The surface this nanobody covers on damage-inducible protein DinB runs across helices, strands and their neighboring loops, mixing aromatic side chains with histidines and acidic groups. All structures here are models, and every effect on binding is a prediction drawn from them.

Target sequence: MINQSLLPELKHEAASTRKMLERVPFDKWSWKPHEKSMSLGDLATHVADLVNWTAFTIGTDEINWAEFKYNPPVPNSTEDLVAIAQKNEDASIAAMEAASDAQLMQPWTMRNGEAVFFTMPRVAVIRTFAMNHLVHHRGQLSVYLRLLGVPVPGMYGPTADES

Starting nanobody: QVQLQESGGGLVQPGGSLRLSCAASGFDVIKYIMSWVRQAPGEGREWVSFIMPGGDIAYYADSVKGRFTIARDNVKNTLYLLMDSLKSDDTAVYYCAKLGGFSSKDNGSYWGQGTQVTVSS

Folding the sequences together gives this model.
């Protein structure tokens, strides 16, 4: 079963992501390490949203940006940010627990109207956006925390702050 | 309000280069998936490239991969398409598009008015 392989990873990465998001200082929400960089708040919110891609991908056949009407909540505090990530985690675990191999192997499409960006199996979309992009941006977030003088939590081993 | 204005198109010889610009207002380009789409005469709209929020992950259609580069300048709030090794098949109107994003209620897609690129054979 494909989901039996993915569930332990999903649970581990989502829990690790909440641990990182808990450290985000809301009073530095607008801070950027460089004028061309994403702000701390935008990066943290992006990380929290990526946790939802598993549930969204399993629950739909496509995203068509010309018709997309989702209005995600905007965090008003670090606690709110973590609550958004927790809700996304719970939905994604539930969706993966219920997902059959056939469902995970079915094609999923990203488009803007008639302009199709890609079509690929749901499992590949989940790997790319819910896993690979999440880990990539979470790694960026750890650097933001370091630059702000905030203790960086351990993800896959100790850090200078968790000795 | 969301506004997108493309510029930088023109007539160019095969093998030449162009840089397209898309000036954005009413939103921060770094927060959204931004894309380039093109439409050749008598054809449907064809996806060219898109760039994820934060700007360090980009995807390209096979027809332009290795020749085109999508980029953004968040200080100028501008999206770019750097086009190298242009071919006659690249002749089209090029549109900038804003797609969905994070922490915003404005998740509908928006299009610019387009800029003409003509690659003379």
């Amino acid at each position: 079963m494909i989901n039996q392989s993915l569930l332990p990873e999903l649970k581990h990465e989502a829990a690790s992501t909440r641990k990182m998001l808990e450290r985000v200082p809301f009073d530095k929400w607008s801070w950027k390490p460089h004028e061309k960089s994403m702000s701390l708040g935008d990066l943290a919110t992006h990380v929290a949203d990526l946790v939802n891609w598993t549930a969204f991908t399993i629950g739909t056949d496509e995203i068509n940006w010309a018709e997309f009407k989702y209005n995600p909540p905007v965090p008003n505090s670090t606690e709110d940010l973590v609550a958004i990530a927790q809700k996304n985690e719970d939905a994604s675990i539930a969706a993966m627990e219920a997902a059959s191999d056939a469902q995970l192997m079915q094609p999923w499409t990203m488009r803007n109207g008639e302009a199709v960006f890609f079509t690929m199996p749901r499992v590949a979309v989940i790997r790319t956006f819910a896993m690979n992009h999440l880990v990539h941006h979470r790694g960026q977030l750890s650097v933001y925390l370091r630059l702000l003088g905030v203790p960086v939590p351990g993800m896959y081993g100790p850090t200078a702050d968790e000795s | 309000q969301v506004q997108l204005q493309e510029s930088g198109g023109g007539l160019v010889q095969p093998g030449g280069s162009l840089r397209l610009s898309c000036a954005a207002s009413g939103f921060d380009v770094i927060k959204y998936i931004m894309s380039w789409v093109r439409q050749a005469p008598g054809e449907g709209r064809e996806w060219v490239s898109f760039i994820m929020p934060g700007g360090d992950i980009a995807y390209y259609a096979d027809s332009v991969k290795g020749r085109f580069t999508i980029a953004r300048d968040n200080v100028k709030n501008t999206l770019y398409l750097l086009m190298d090794s242009l071919k006659s098949d690249d002749t089209a109107v090029y549109y900038c598009a804003k797609l969905g994003g994070f922490s915003s209620k404005d998740n509908g897609s928006y299009w610019g008015q387009g800029t003409q690129v003509t690659v003379s054979s």

Residues are numbered sequentially along each chain, without an antibody numbering scheme. At the start, the binder's first recognition loop, CDR1, touches target Ser37, Met38, Asp42, Trp65 and Phe117. CDR2 lies against target Phe117, Phe118 and the helix bearing Phe129 and His133, while CDR3 reaches target Thr45, Asp49, Trp65 and Asn112. Each trial makes a replacement in the incumbent, the best design so far.

## Trial 1: Ser104Phe

What happens when a small serine in CDR3 becomes phenylalanine?

Result: Ser104Phe ranks higher than the start and becomes the incumbent. The serine only grazes target Pro72, whereas the ring rests on target Asp42 and Thr45. Binder Phe50 and Tyr59 also gain contact with target Phe129. The added packing appears to outweigh a lost salt bridge between binder Lys31 and target Asp42.

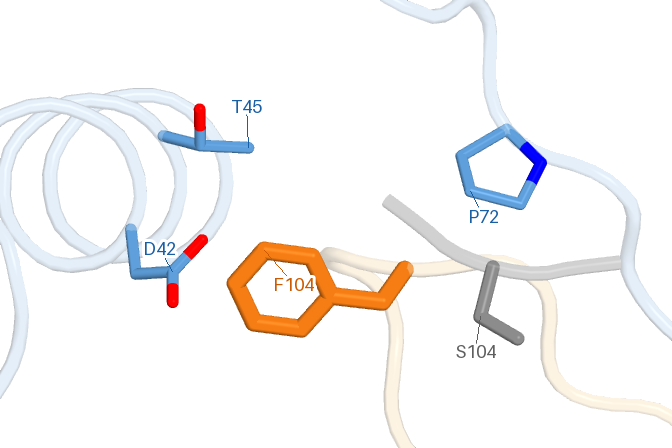
Ser104Phe, with the old side chain in gray, the new one in orange, and target Asp42, Thr45 and Pro72 in blue. Here and below, any dashes link polar atoms that lie close in one sampled model; a bond that most other predictions lack is treated as absent in the text.

## Trial 2: Phe50Ile

How does isoleucine compare with phenylalanine at this CDR2 position?

Result: Phe50Ile scores far below the incumbent. Binder Phe50 nestles among target Met110, Phe117, Phe118 and Phe129, and the variant cannot be placed reliably on the target. Isoleucine is also hydrophobic, but probably lacks the reach and flat face that suit this largely aromatic cluster.

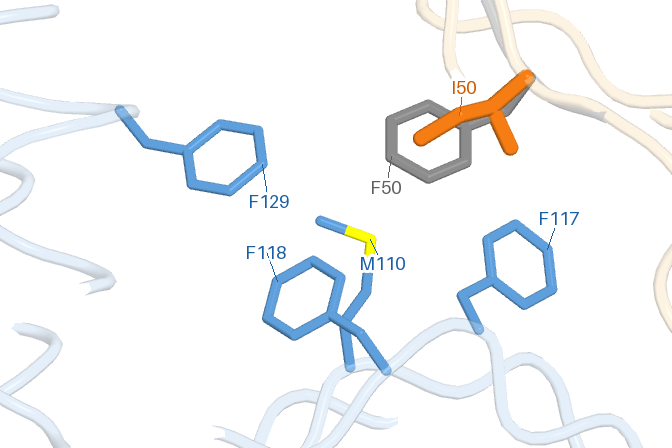
Phe50Ile laid onto the earlier design's pose, beside target Met110, Phe117, Phe118 and Phe129.

## Trial 3: Phe104Tyr

What does a hydroxyl do on the newly added CDR3 ring?

Result: Phe104Tyr ranks far worse. Tyrosine hydrogen-bonds to target Asp42 in place of packing on Asp42 and Thr45. Binder Lys31 regains its salt bridge, but binder Ser35, Phe102 and Ser103 lose packing on target Phe117, Ile63 and Asp49, respectively. The polar gains seem a poor exchange for that close fit.

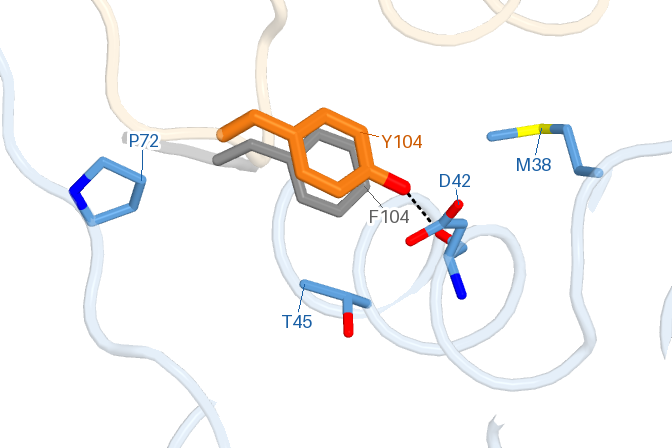
Phe104Tyr with target Met38, Asp42, Thr45 and Pro72.

## Trial 4: Ile30Ser

How does the design respond to a small polar residue at this CDR1 site?

Result: Ile30Ser underperforms the incumbent in silico by a wide margin. The isoleucine lies against Ser37 and Met38 in a target loop, and with serine no dependable complex emerges. Loss of nonpolar cover for the methionine is a plausible cause.

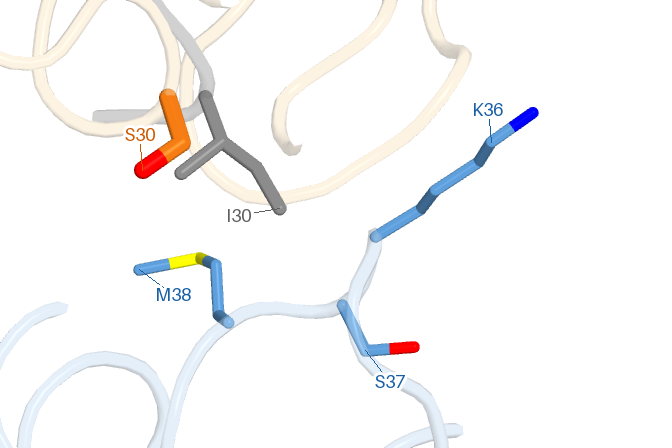
Ile30Ser near target Lys36, Ser37 and Met38.

## Trial 5: Leu99Asp

What follows from placing a negative charge at the base of CDR3?

Result: Leu99Asp ranks far lower. The leucine touches target Trp65, Asn112 and Phe117, while the variant's placement is uncertain. Aspartate would likely have to shed water between the aromatic rings, with no positive partner there to compensate.

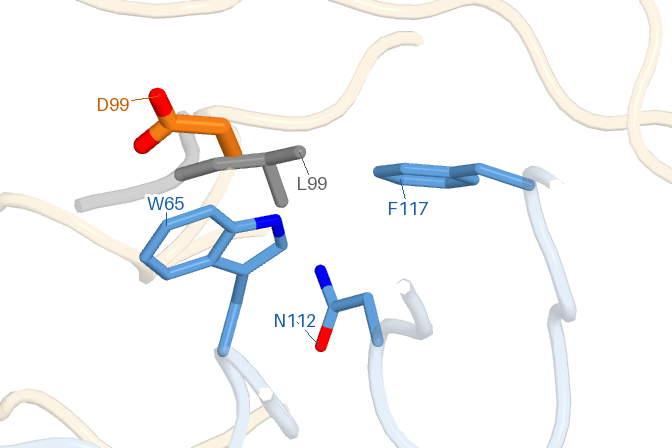
Leu99Asp among target Trp65, Asn112 and Phe117.

## Trial 6: Phe50Ser

What if binder position 50 takes serine?

Result: Phe50Ser scores far below the incumbent. No trustworthy pose replaces the one in which the ring meets target Met110, Phe117, Phe118 and Phe129. Since both isoleucine and serine fare badly, this site appears to need size and shape as well as hydrophobicity.

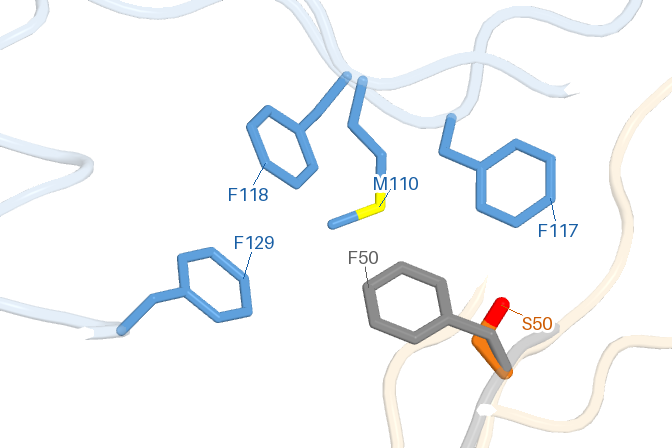
Phe50Ser laid onto the earlier design's pose, with target Met110, Phe117, Phe118 and Phe129.

## Trial 7: Ser109Tyr

How does a large aromatic residue fare near the end of CDR3?

Result: With Ser109Tyr, the design ranks far worse. The serine fits against target Trp65 and hydrogen-bonds to target Asn112, whereas the variant has no well-defined position on the target. Tyrosine may be too bulky, and its hydroxyl would sit too far out to copy the serine's bond.

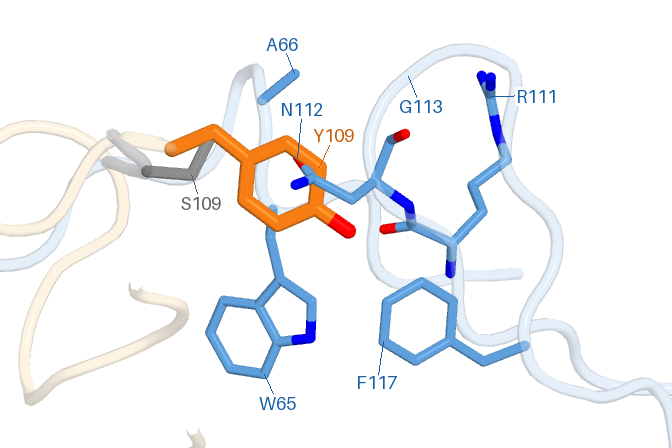
Ser109Tyr laid onto the earlier design's pose, near target Trp65, Ala66, Asn112 and Phe117.

## Trial 8: Phe102Leu

What changes when leucine replaces this ring in the middle of CDR3?

Result: Phe102Leu ranks about level with the incumbent, which is retained. Phenylalanine contacts target Trp53, Phe56, Ile63 and Phe68, and leucine keeps only Trp53, while binder Lys31 regains its salt bridge to target Asp42. A smaller hydrophobic group apparently suffices, though the contacts do not fully explain why so little is lost in rank.

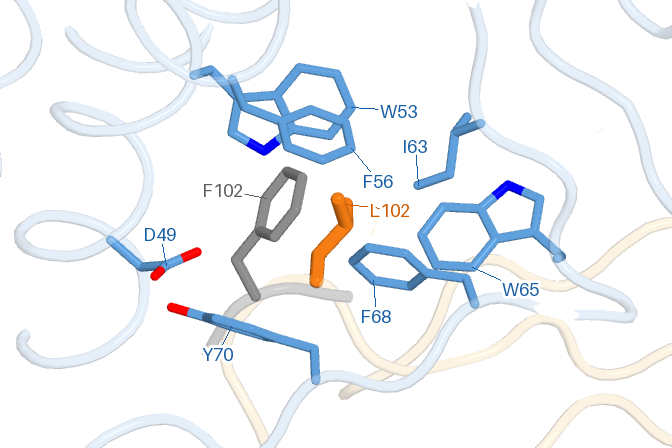
Phe102Leu with target Trp53, Phe56, Ile63, Phe68 and their neighbors.

## Trial 9: Ile33Leu

What is the effect of swapping a CDR1 isoleucine for its isomer?

Result: Ile33Leu ranks far lower than the incumbent. Isoleucine leans on target Trp65, and the leucine variant yields no reliable pose. The two have the same size and similar hydrophobicity, so the position of the branch probably matters for the fit against the tryptophan or for the loop's own shape.

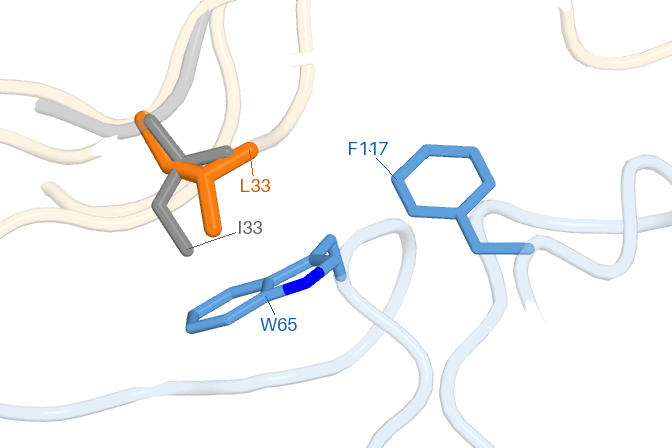
Ile33Leu beside target Trp65 and Phe117.

## Trial 10: Tyr59Thr

How does threonine, which also bears a hydroxyl, compare with tyrosine in CDR2?

Result: Tyr59Thr heavily underperforms in silico. Tyrosine both rests on target Phe129 and hydrogen-bonds to target His133. The variant's arrangement on the target is unresolved, but threonine is presumably too short to do either job.

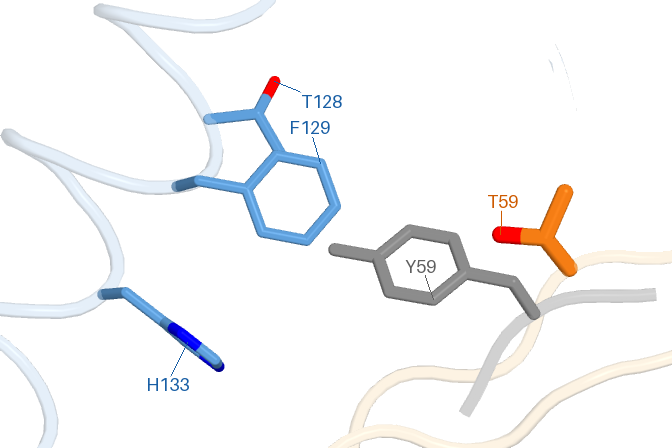
Tyr59Thr with target Thr128, Phe129 and His133.

## Trial 11: Ser103Tyr

What happens with another ring between binder Phe102 and Phe104?

Result: Ser103Tyr scores far below the incumbent. Serine hydrogen-bonds to target His46 and Asp49. Tyrosine lies against target Thr45 and Asp49 and bonds to the latter through its backbone, but the His46 bond disappears. Binder Phe104 also loses target Thr45, suggesting that the adjacent rings compete for room. Binder Lys31 recovers its salt bridge without rescuing the design.

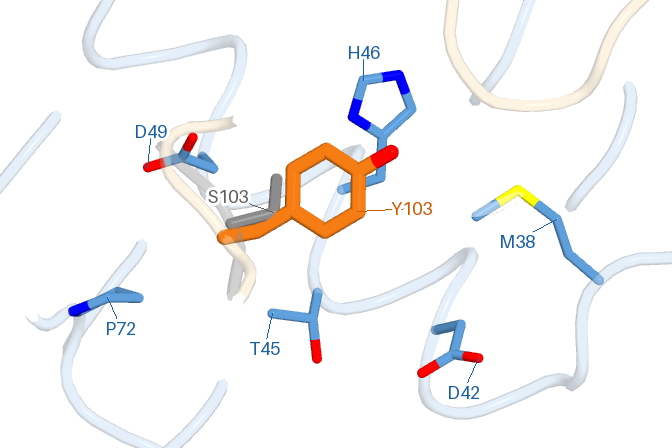
Ser103Tyr near target Asp42, Thr45, His46 and Asp49.

## Trial 12: Phe102Tyr

How does binder position 102 respond to tyrosine?

Result: Phe102Tyr ranks far worse. The ring leaves target Trp53, Phe56, Ile63 and Phe68 for target His46 and Asp49. Binder Phe104 stops packing on target Asp42, although binder Lys31 again pairs with that aspartate. Given that leucine is tolerated, the likely trouble is a polar hydroxyl that the hydrophobic pocket cannot accommodate.

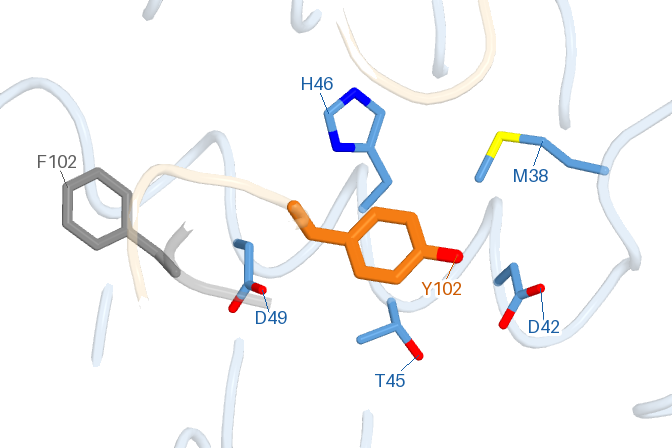
Phe102Tyr with the old binder laid onto the new pose, beside target Met38, Asp42, Thr45, His46 and Asp49.

## Trial 13: Asp106Gly

What comes of removing an acidic side chain from CDR3?

Result: Asp106Gly outperforms the incumbent in silico and is carried forward with Ser104Phe. Either residue forms a backbone-to-backbone hydrogen bond with target Tyr70. Binder Lys31 regains its salt bridge, binder Ile57 reaches target His137, and binder Phe102 gains target Met38 while losing Trp53. Binder Phe50 and Pro53 lose target Phe129 and His46, respectively. These mixed changes give no clear explanation, though glycine may let the loop turn with less strain.

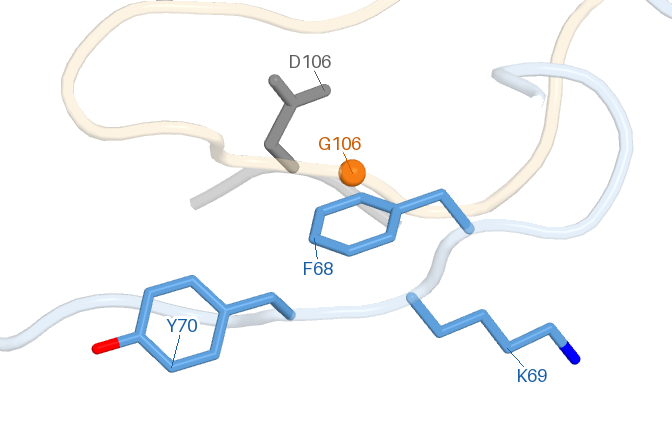
Asp106Gly alongside target Phe68, Lys69 and Tyr70.

## Trial 14: Gly101Ser

What if a glycine elsewhere in CDR3 acquires a small side chain?

Result: Gly101Ser scores above the incumbent and joins the retained replacements. Glycine has no consistent target contact, and serine just brushes target Trp65, Phe68 and Tyr70. Binder Phe50 and Pro53 recover target Phe129 and His46, and binder Phe102 gains target Asn52. The binder gives up the Lys31 salt bridge, the Ile57 contact with target His137, and a hydrogen bond from Trp47 to the backbone of target Val116. The benefit may be indirect, through a steadier loop.

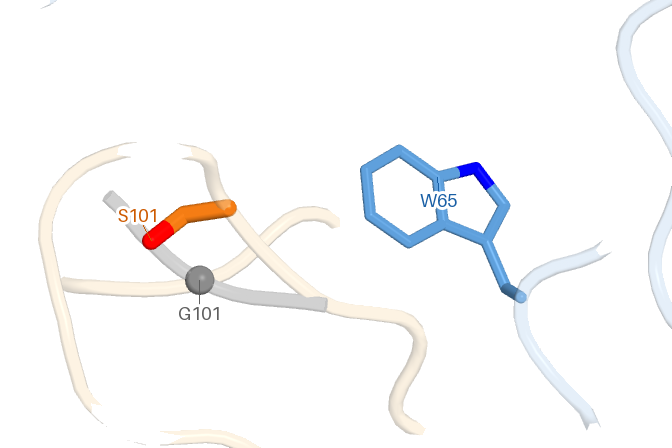
Gly101Ser next to target Trp65.

## Trial 15: Phe104Gln

How does a flexible polar side chain fare at binder position 104?

Result: Phe104Gln ranks far lower. Packing on target Asp42 and Thr45 gives way to glancing contact with target Asp42 and Pro72. Binder Phe102 and Gly106 lose their backbone hydrogen bonds to target Tyr70, although binder Lys31, Ile57 and Ser103 gain contacts. With serine, tyrosine and glutamine all ranking below phenylalanine, a wholly nonpolar ring seems to seat this loop best.

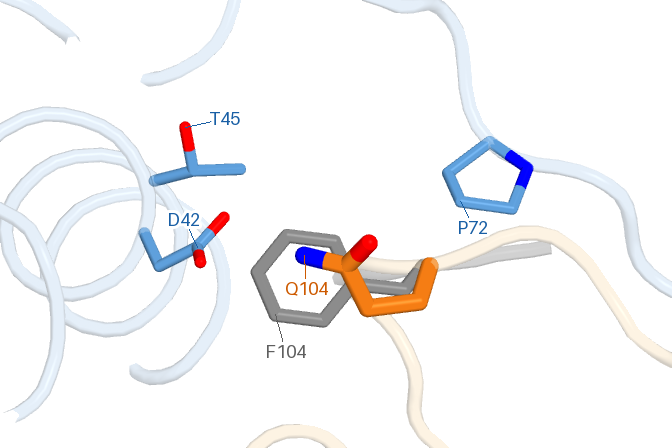
Phe104Gln with target Asp42, Thr45 and Pro72.

## Trial 16: Ser109Tyr

What does tyrosine at position 109 do now that the binder carries Ser101 and Gly106?

Result: Ser109Tyr again scores far below the incumbent. Serine packs against target Trp65, shares a backbone hydrogen bond with it and bonds to target Asn112. The variant once more lacks a credible pose, which points to a local shortage of space in both versions of the loop.

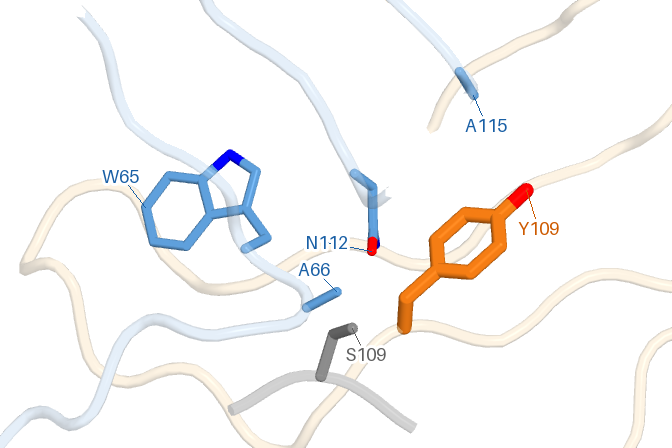
Ser109Tyr near target Trp65, Ala66, Asn112 and Ala115.

## Trial 17: Gly108Thr

What happens when the neighboring CDR3 glycine becomes a branched residue?

Result: Gly108Thr leaves the ranking essentially unchanged, so the incumbent stays. Glycine's backbone bond with target Phe68 is replaced by light contact with target Trp65, Ala66 and Phe68. Binder Phe102 and Gly106 lose their bonds to target Tyr70, but binder Asn107 now bonds to that residue's backbone and rests on target Phe68, and binder Ser103 bonds to target Asp49. The loop seems to find a comparable alternative fit.

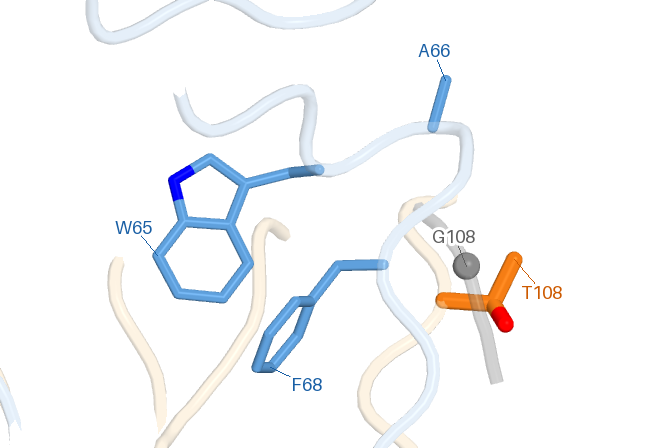
Gly108Thr beside target Trp65, Ala66 and Phe68.

## Trial 18: Met52Tyr

How does a rigid ring compare with a flexible methionine in CDR2?

Result: Met52Tyr underperforms by a large margin in silico. Tyrosine keeps methionine's contacts with target Phe129 and His133, adds target His46, Leu50 and Trp53, and hydrogen-bonds to Trp53. Binder Ser103 also gains a bond to target Asp49. However, binder Phe102 loses target Asn52, and both it and binder Gly106 lose their backbone bonds to target Tyr70. Extra contact in CDR2 may come at the cost of unseating CDR3.

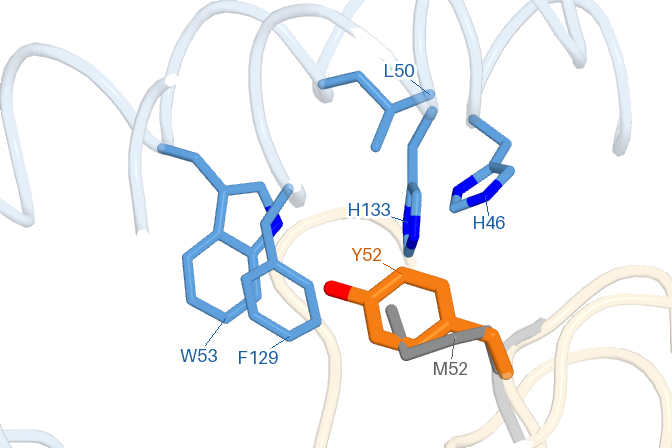
Met52Tyr among target His46, Leu50, Trp53, Phe129 and His133.

## What this target wants

The best design combines Gly101Ser/Ser104Phe/Asp106Gly, all in CDR3. It ranks far better than the start, and its interface is predicted with confidence.

Final nanobody: QVQLQESGGGLVQPGGSLRLSCAASGFDVIKYIMSWVRQAPGEGREWVSFIMPGGDIAYYADSVKGRFTIARDNVKNTLYLLMDSLKSDDTAVYYCAKLGSFSFKGNGSYWGQGTQVTVSS

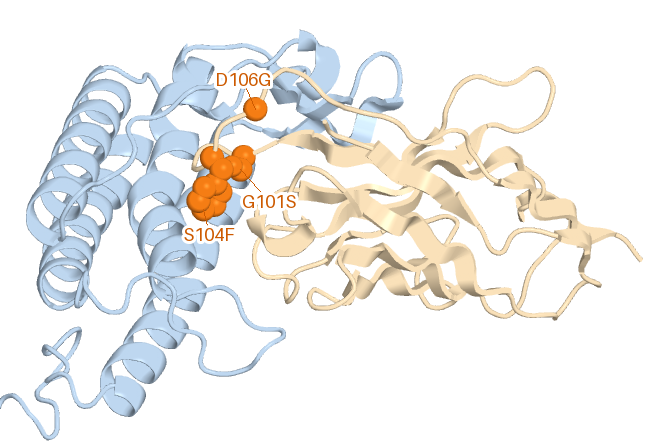
The whole final complex, with the target in pale blue, the binder in pale orange and the side chains that differ from the start as orange spheres.

The predictions favor closely fitted hydrophobic side chains across the binder's loops. In CDR1, Ile30 covers target Met38 and Ile33 meets target Trp65. In CDR2, Phe50 supplies a ring for the cluster around target Phe117, Tyr59 combines packing with a hydrogen bond to target His133, and flexible Met52 is preferred to tyrosine.

In CDR3, the models favor nonpolar Leu99 by target Trp65 and Phe117, phenylalanine or leucine at position 102 by target Trp53, and Phe104 over target Asp42 and Thr45. Small residues suit the positions around them: serine at 101, 103 and 109, and glycine at 106, with glycine or threonine at 108. This combination appears to let the binder's backbone hydrogen-bond along the target stretch from Trp65 to Tyr70.

The predictions argue against shrinking binder residues 30, 50 or 59, shifting the branch at 33, placing an acid at 99, adding polar groups at 102 or 104, and crowding 52, 103 or 109 with tyrosine. On this surface, a new hydrogen bond or salt bridge is not expected to improve binding if it disturbs the packing and backbone pairing around it.